# Mutating a nanobody against an ATP synthase delta/epsilon domain protein

The target is a Eubacteriales protein containing the N-terminal domain of the ATP synthase F1 delta/epsilon subunit.

Target sequence: MLDRLTLTILTADKRFYQGDVKRINITNKEGILEILPNHIPLITTVIPSVTRFVDIEGKEHRLFTSAGIIRVKKGQVDLLCEDSKWVDNQ

Starting nanobody (VHH, 120 residues): QVQLQESGGGLVQAGGSLRLSCAASGRTISDFFIAWFRQTPGKEREFVAAIVWEEGFTLYADSVKGRLTISRGNAKNTVSLQMNVLKPDDTAVYYCAAFELGTRGGEDYWGQGTQVTVSS

Structure prediction before any mutation:
């Protein structure tokens, strides 16, 4: 039973974020999904939206993510999008 | 390490077709996003299309939907970009890229590029 996710956010130019997180909320065309540790495998597109995740220390991070692909597998979350930027100062 | 080699570029008239190929060597690419980007002089590199190798799931830039198709190629460890109804605005150097998934400290790999020129 996993207690965290390994999150990688990729943009066209760089690896935008890499770290362990407690959860991440993404938006696809059907709505908002919350990904927790031990989430079943999932691959879907994401739409341009504000993406939120909570790091291991409990701090919430918010970022804009453009349209992209998210892949969830065995506690690993990989998001590829064209562009991303933090919504607040980190 | 992964090495990527693009091929299939060239000169084609507007409305024509080309098929680009990207061959990967060094490692199995089963846990990679594979993508095509393009760049014209003086402009930033532009996303074209991506495929998640293992699942076959695809994403396209709005500017190319319906005209370009990314797929796994016929040869092992290859990705293809079928380009139809080409326009002069599609003229660019096309780059294949591979983005390693799921591993802390994963790496990104880029090919050398192949020129596509679409004459009016």

The site consists mostly of β-strands. The target's Leu10, Ile43, Ile69 and Leu80 offer hydrophobic surface, with the charged Arg15, Asp20, Arg71 and Asp78 around them. Residues are numbered sequentially along each chain, not by an antibody scheme.

All structures and binding effects here come from computation, and none has been measured. Each design mutates the reference, the best nanobody so far, and is compared with it.

## Phe57→Ile

The binder's Phe57, in CDR2, lies across the target's Ile43, Thr44, Thr45 and Ile69. With isoleucine, predicted binding is weaker. Ile57 reaches only Ile43, and the binder's Val52 loses its own contact with that residue. A broad ring probably covers this surface better than a short, branched side chain.

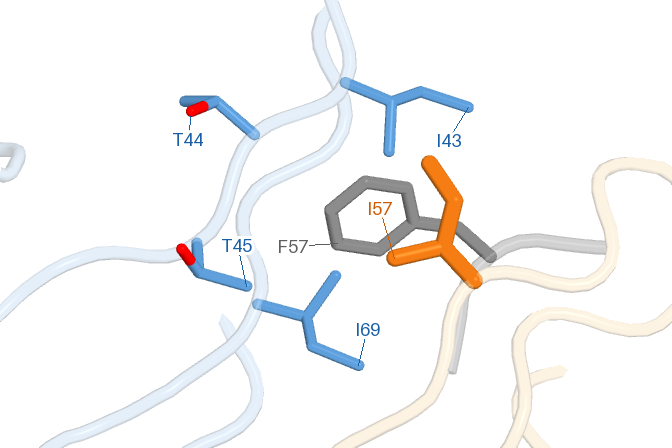
Phe57→Ile beside target Ile43, Thr44, Thr45 and Ile69, with the old side chain gray, the new one orange and target residues blue. Here and below, any dashes link polar atoms that lie close in one sampled model; some don't hold up in repeat predictions, and the text doesn't count them.

## Glu54→Asn

Glu54 of CDR2 has no persistent partner on the target. Computed binding drops sharply with asparagine, and the nanobody can no longer be placed reliably. Direct contacts do not explain this, though the negative charge may help at a distance, near the target's Arg71 and Lys73.

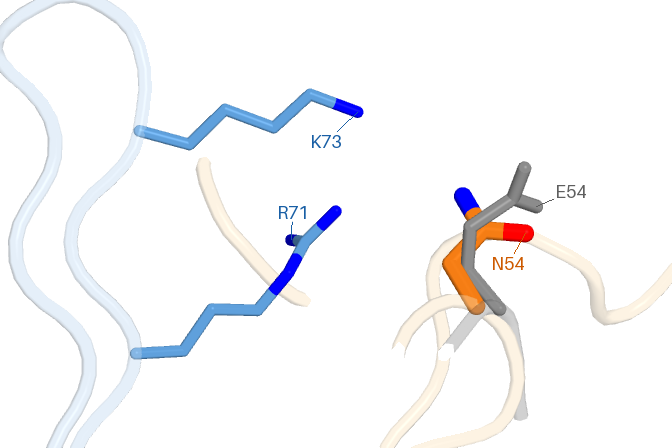
Glu54→Asn laid onto the reference pose, near target Arg71 and Lys73.

## Phe33→Ala/Ala50→Ser

In CDR1, Phe33 rests against the target's Leu10, Ile69 and Leu80, while Ala50 in CDR2 grazes Leu80. Predicted affinity is higher for the double mutant, which becomes the reference. Ala33 only brushes Leu80, and Ser50 makes no lasting target contact. The reduced contact does not account for the gain, and neither mutation can be credited alone.

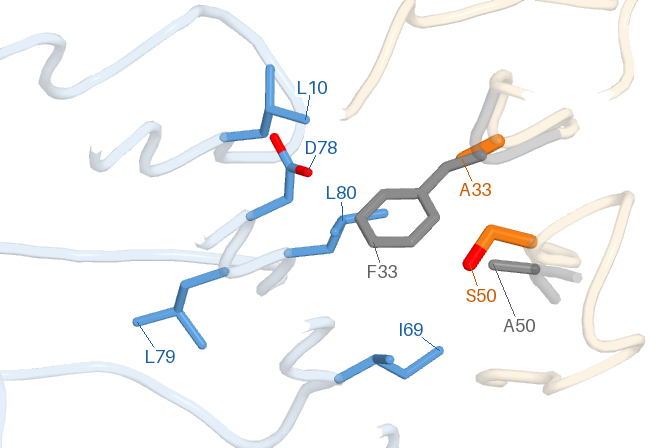
Phe33→Ala/Ala50→Ser with target Leu10, Ile69, Asp78, Leu79 and Leu80.

## Glu100→Phe/Asp108→Leu

Both CDR3 residues engage the target's Arg15, Glu100 through a backbone hydrogen bond and Asp108 through packing and a salt bridge. The design is predicted to bind much worse. The pose moves, Phe100 finds no regular partner, and Leu108 only skims the target's Thr11 and Ala12. The salt bridge from binder Arg104 to target Asp20 also breaks. Hydrophobic groups likely suit the surroundings of an arginine poorly, though the two effects cannot be separated.

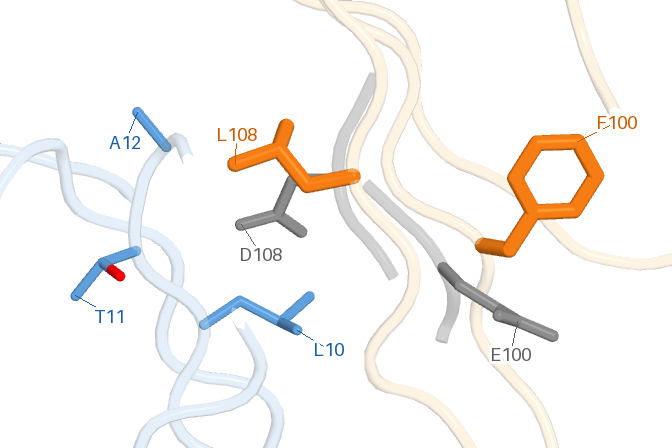
Glu100→Phe/Asp108→Leu near target Leu10, Thr11 and Ala12, with the old binder laid onto the new pose.

## Ala33→Tyr

The reference's Ala33 makes only slight contact with the target's Leu80. With tyrosine, computed binding goes up substantially, and this design becomes the reference, carrying Ser50 with it.

Tyr33 sits against the target's Leu10 and Leu80. The binder's Phe37, Leu59 and Phe99 gain contacts with target Asp13, Cys81 and Leu10, respectively, while binder Asp108 stops packing against Arg15 but keeps its salt bridge. The ring plausibly fills space over the leucines and helps seat the surrounding residues. Bulk alone is an incomplete explanation, since the Phe33 design ranks below the Ala33 one. The hydroxyl or the accompanying Ser50 may make the difference.

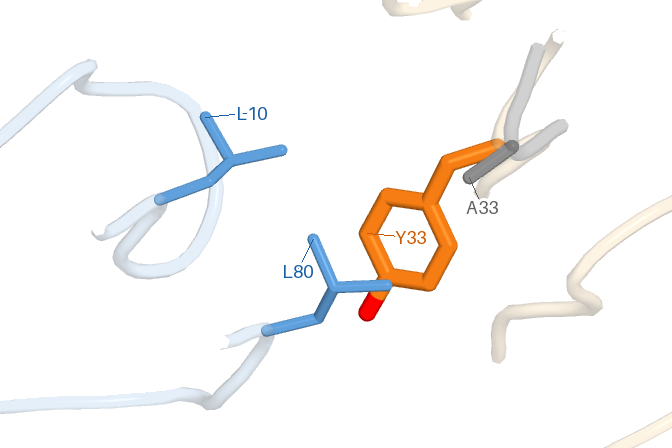
Ala33→Tyr with target Leu10 and Leu80.

## Thr103→Pro

Thr103 of CDR3 lightly touches the target's Thr8, Gln18 and Gln76. Proline here is computed to be unfavorable. It does fit against the target's Thr6 and Gln76, so its rigid backbone may cost the loop more than the closer contact returns.

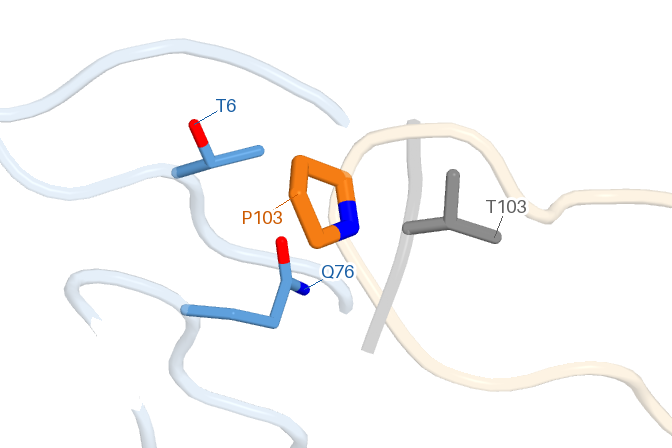
Thr103→Pro with target Thr6 and Gln76.

## Phe99→Ile

The CDR3 residue Phe99 leans on the target's Leu10 and Asp13. Predicted affinity is far lower with isoleucine. Ile99 keeps only Leu10, and the binder's Tyr33, Phe37 and Phe57 lose their respective contacts with target Leu10, Asp13 and Ile69. The ring appears to support packing well beyond its own position.

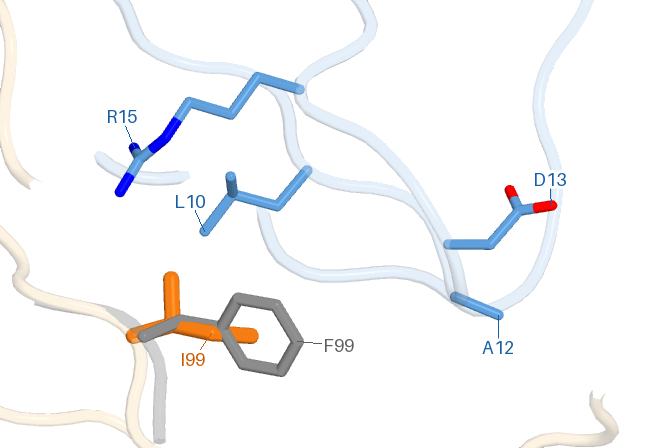
Phe99→Ile with target Leu10, Ala12, Asp13 and Arg15.

## Glu55→Tyr

Glu55 in CDR2 lies against the target's Ile43 and Arg71 and forms a salt bridge with the arginine. Tyrosine makes predicted binding much weaker, leaving no dependable pose. A neutral ring probably cannot replace the charge pairing.

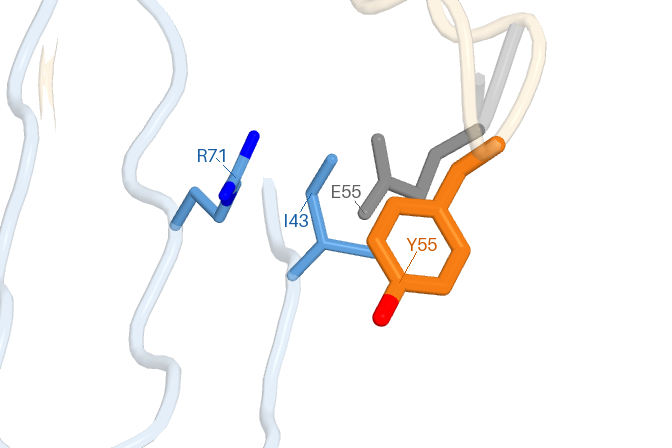
Glu55→Tyr with target Ile43 and Arg71.

## Thr58→Leu

The binder's Thr58 just reaches the target's Ile69. Computed binding falls steeply with leucine. Leu58 has the same marginal contact, while binder Leu59 loses target Cys81 and binder Arg104 gains target Gln18. These small changes hardly explain the loss, which may instead reflect threonine's preference for strand geometry.

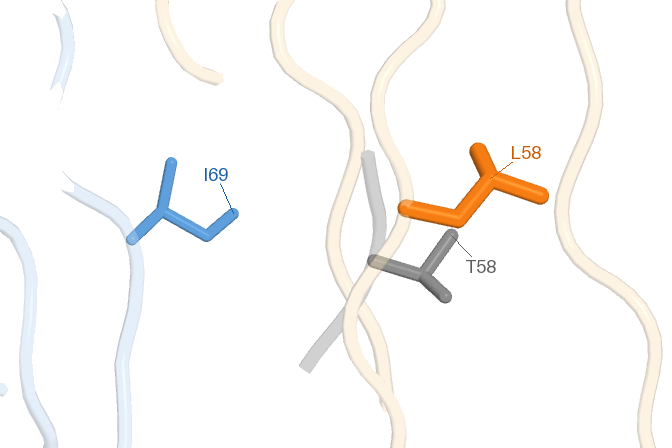
Thr58→Leu beside target Ile69.

## Gly102→Lys

The backbone of Gly102, in CDR3, hydrogen-bonds to the target's Asp78. The lysine design is predicted to bind worse. Its backbone bonds to target Gln18 instead. The binder's Thr103 gains contact with target Thr6 and Gln76, and its Leu59 trades Cys81 for Ile69. The binder also loses Asp31's salt bridge to Arg71 and Leu101's contact with Leu80. Glycine likely allows a loop shape that a side chain disturbs.

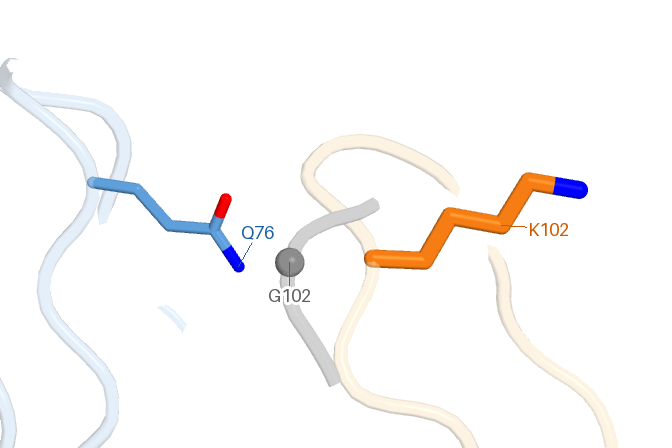
Gly102→Lys near target Gln76, with the old binder laid onto the new pose.

## Leu101→Asp

Leu101 of CDR3 nestles among the target's Arg71, Asp78 and Leu80. Aspartate is computed to be highly unfavorable, and the placement becomes uncertain. Although Arg71 offers a positive charge, the mutation removes hydrophobic bulk and probably puts an acid beside Asp78.

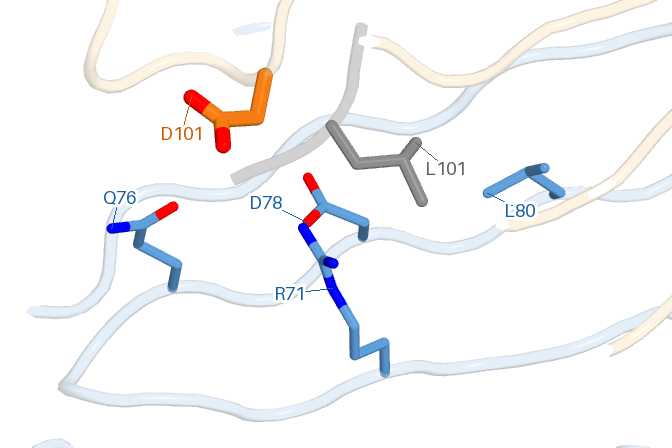
Leu101→Asp with target Arg71, Gln76, Asp78 and Leu80.

## Leu101→Thr/Thr103→Ser

Here Leu101, against target Arg71, Asp78 and Leu80, changes together with Thr103, which brushes target Thr8, Gln18 and Gln76. Predicted affinity is much lower, with no well-defined complex. As with aspartate, losing leucine's nonpolar reach is a plausible cause, though Ser103 may contribute.

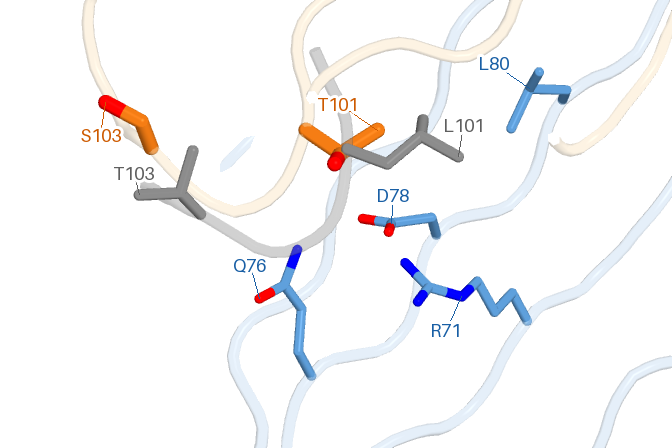
Leu101→Thr/Thr103→Ser with target Arg71, Gln76, Asp78 and Leu80.

## Leu59→Ser/Gly106→Leu

Leu59 in CDR2 covers the target's Gly68 and Cys81, and the backbone of Gly106 in CDR3 hydrogen-bonds to target Arg15. Computed binding goes far down, and no trustworthy pose emerges. Serine gives up hydrophobic surface while leucine may crowd the loop, and either could be responsible.

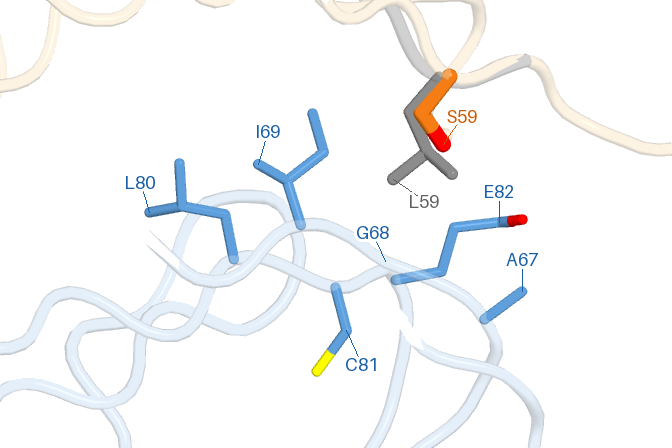
The Leu59→Ser mutation laid onto the reference pose, with target Ala67, Gly68, Ile69, Leu80, Cys81 and Glu82.

## Arg104→Pro

The binder's Arg104 hydrogen-bonds to the target's Thr6 and forms a salt bridge with its Asp20. With proline, the nanobody is predicted to bind far worse. Pro104 touches Thr6 but makes neither polar interaction, which suggests that this spot calls for a long, positive hydrogen-bond donor.

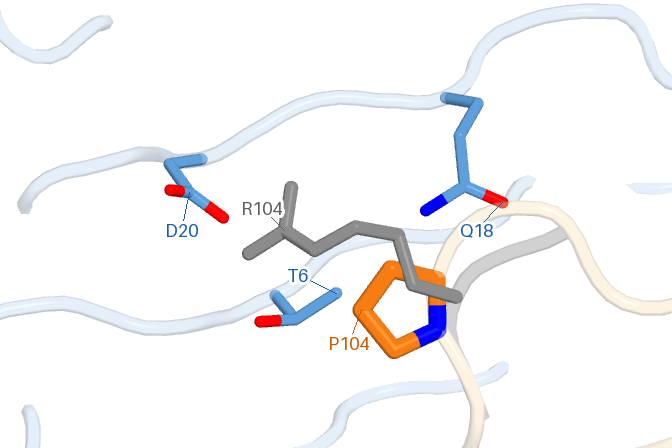
Arg104→Pro with target Thr6, Gln18 and Asp20.

## Thr103→Asp/Gly106→Phe

Thr103 sits loosely by the target's Thr8, Gln18 and Gln76, while Gly106 bonds through its backbone to target Arg15. The pair is computed to be strongly unfavorable, and the binding mode is unresolved. A bulky residue may again fit poorly in place of glycine, but the added charge at binder position 103 could also matter.

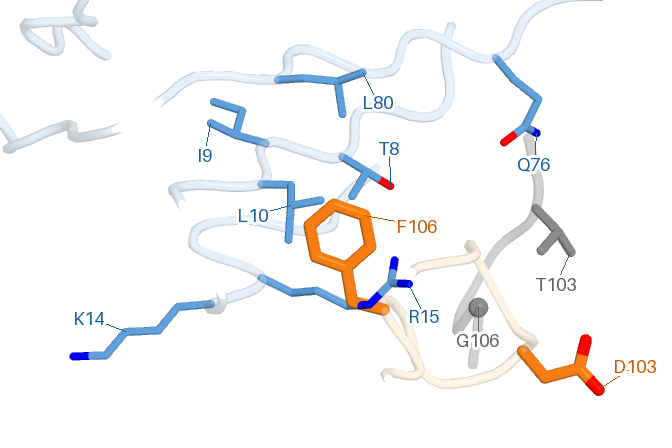
Thr103→Asp/Gly106→Phe laid onto the reference pose, with target Thr8, Ile9, Leu10, Lys14, Arg15, Gln76 and Leu80.

## Arg104→Lys/Gly106→Pro

Arg104 links the binder to target Thr6 and Asp20, and Gly106 links it to target Arg15. Predicted binding is far weaker after both change. Lys104 preserves the Asp20 salt bridge but not the Thr6 hydrogen bond. Pro106 loses the backbone bond and merely grazes target Arg15 and Gln18, although binder Gly102 gains a backbone bond to target Gln76. Keeping the charge is not enough in this pair, probably because the loop also depends on the lost hydrogen bonds.

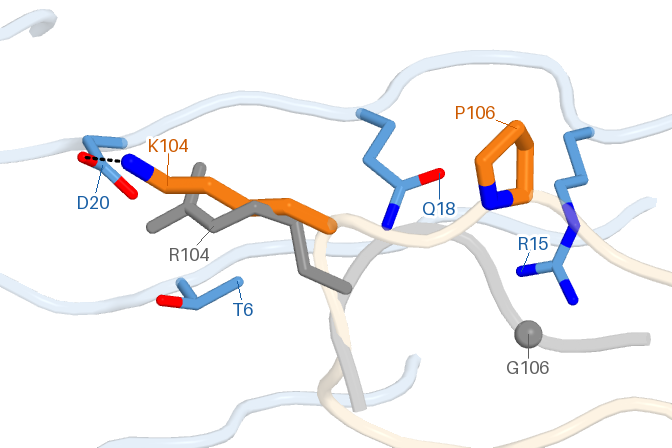
Arg104→Lys/Gly106→Pro with target Thr6, Arg15, Gln18 and Asp20.

## Val52→Ala

Val52 of CDR2 fits against the target's Ile43 and Ile69. Alanine lowers predicted affinity greatly and leaves the pose in doubt. A methyl group is likely too small to meet both isoleucines.

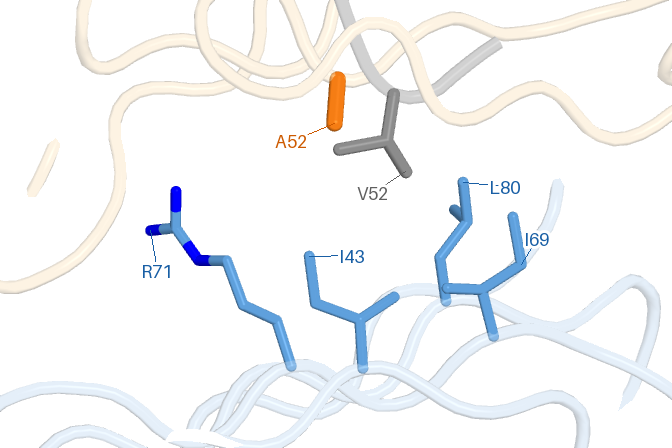
Val52→Ala with target Ile43, Ile69, Arg71 and Leu80.

## Glu55→Lys

The binder's Glu55 contacts target Ile43 and pairs with target Arg71. Reversing its charge sends computed binding sharply down, with no convincing placement. Lysine would be expected to repel Arg71, and together with the tyrosine result this points to a need for negative charge.

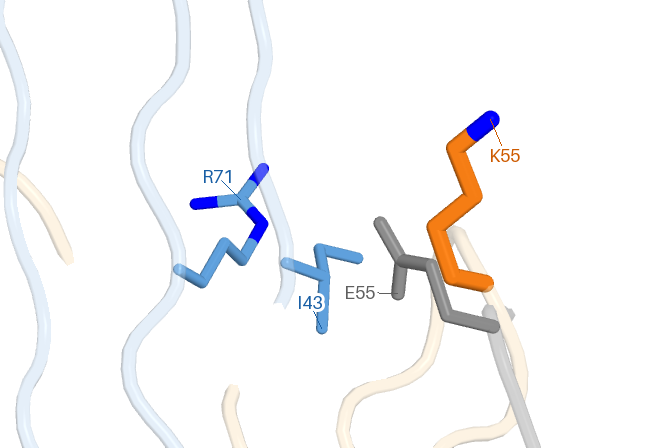
Glu55→Lys with target Ile43 and Arg71.

## Val52→Trp

In the reference, Val52 bridges the target's Ile43 and Ile69. The tryptophan design is predicted to bind much worse and has no settled pose. Since both a smaller and a much larger side chain fare badly, the space seems closely matched to valine.

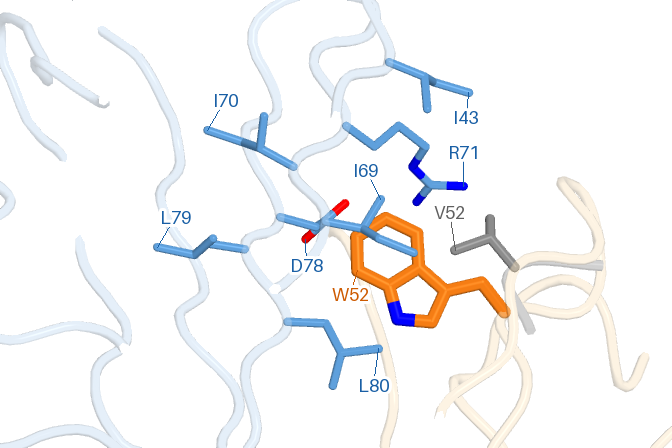
Val52→Trp with target Ile43, Ile69, Ile70, Arg71, Asp78, Leu79 and Leu80.

## What the target wants from a binder

The best design overall is Phe33→Tyr/Ala50→Ser relative to the start. Its predicted binding is much stronger than the starting nanobody's, and its interface is modelled with confidence.

Final sequence: QVQLQESGGGLVQAGGSLRLSCAASGRTISDFYIAWFRQTPGKEREFVASIVWEEGFTLYADSVKGRLTISRGNAKNTVSLQMNVLKPDDTAVYYCAAFELGTRGGEDYWGQGTQVTVSS

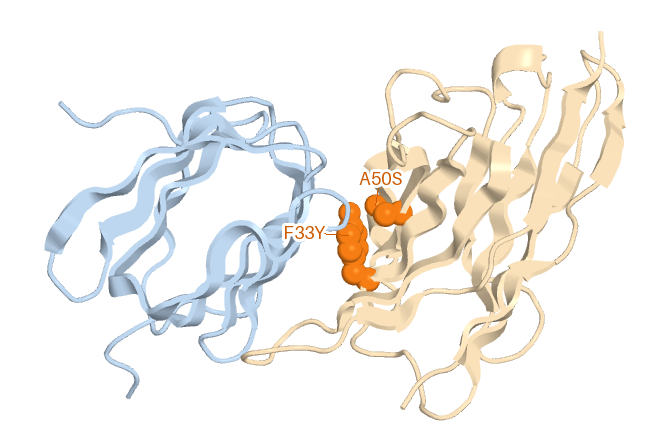
The final complex, with the target pale blue, the binder pale orange and the side chains that differ from the start as orange spheres.

The predictions favor closely fitted packing over the target's hydrophobic strands. On the binder, that means Tyr33, tested alongside Ser50, over Leu10 and Leu80, and aromatic rings at position 99 over Leu10 and at position 57 over Ile43 to Thr45. Valine at 52 suits Ile43 and Ile69, and leucine at 101 suits the space by Leu80. In the model, the binder's Leu59 and framework Phe37, Phe47 and Trp110 extend this surface.

Around it, the predictions favor complementary charges. The binder's Asp31 and Glu55 pair with target Arg71, Asp108 with Arg15, Arg104 with Asp20, and Arg45 with Asp13. Of these, only Glu55 and Arg104 are tested singly. CDR3 fares best with its backbone hydrogen bonds intact and glycine at 102, and probably at 106, which is only mutated in pairs.

The changes to avoid, by these predictions, are replacing the binder's Phe57 or Phe99 with isoleucine, resizing Val52, making Leu101 polar, removing the charge of Glu55, and putting proline at 103 or 104. Glu54 and Thr58 are also worth keeping, since mutating either is computed to be costly despite little direct contact with the target.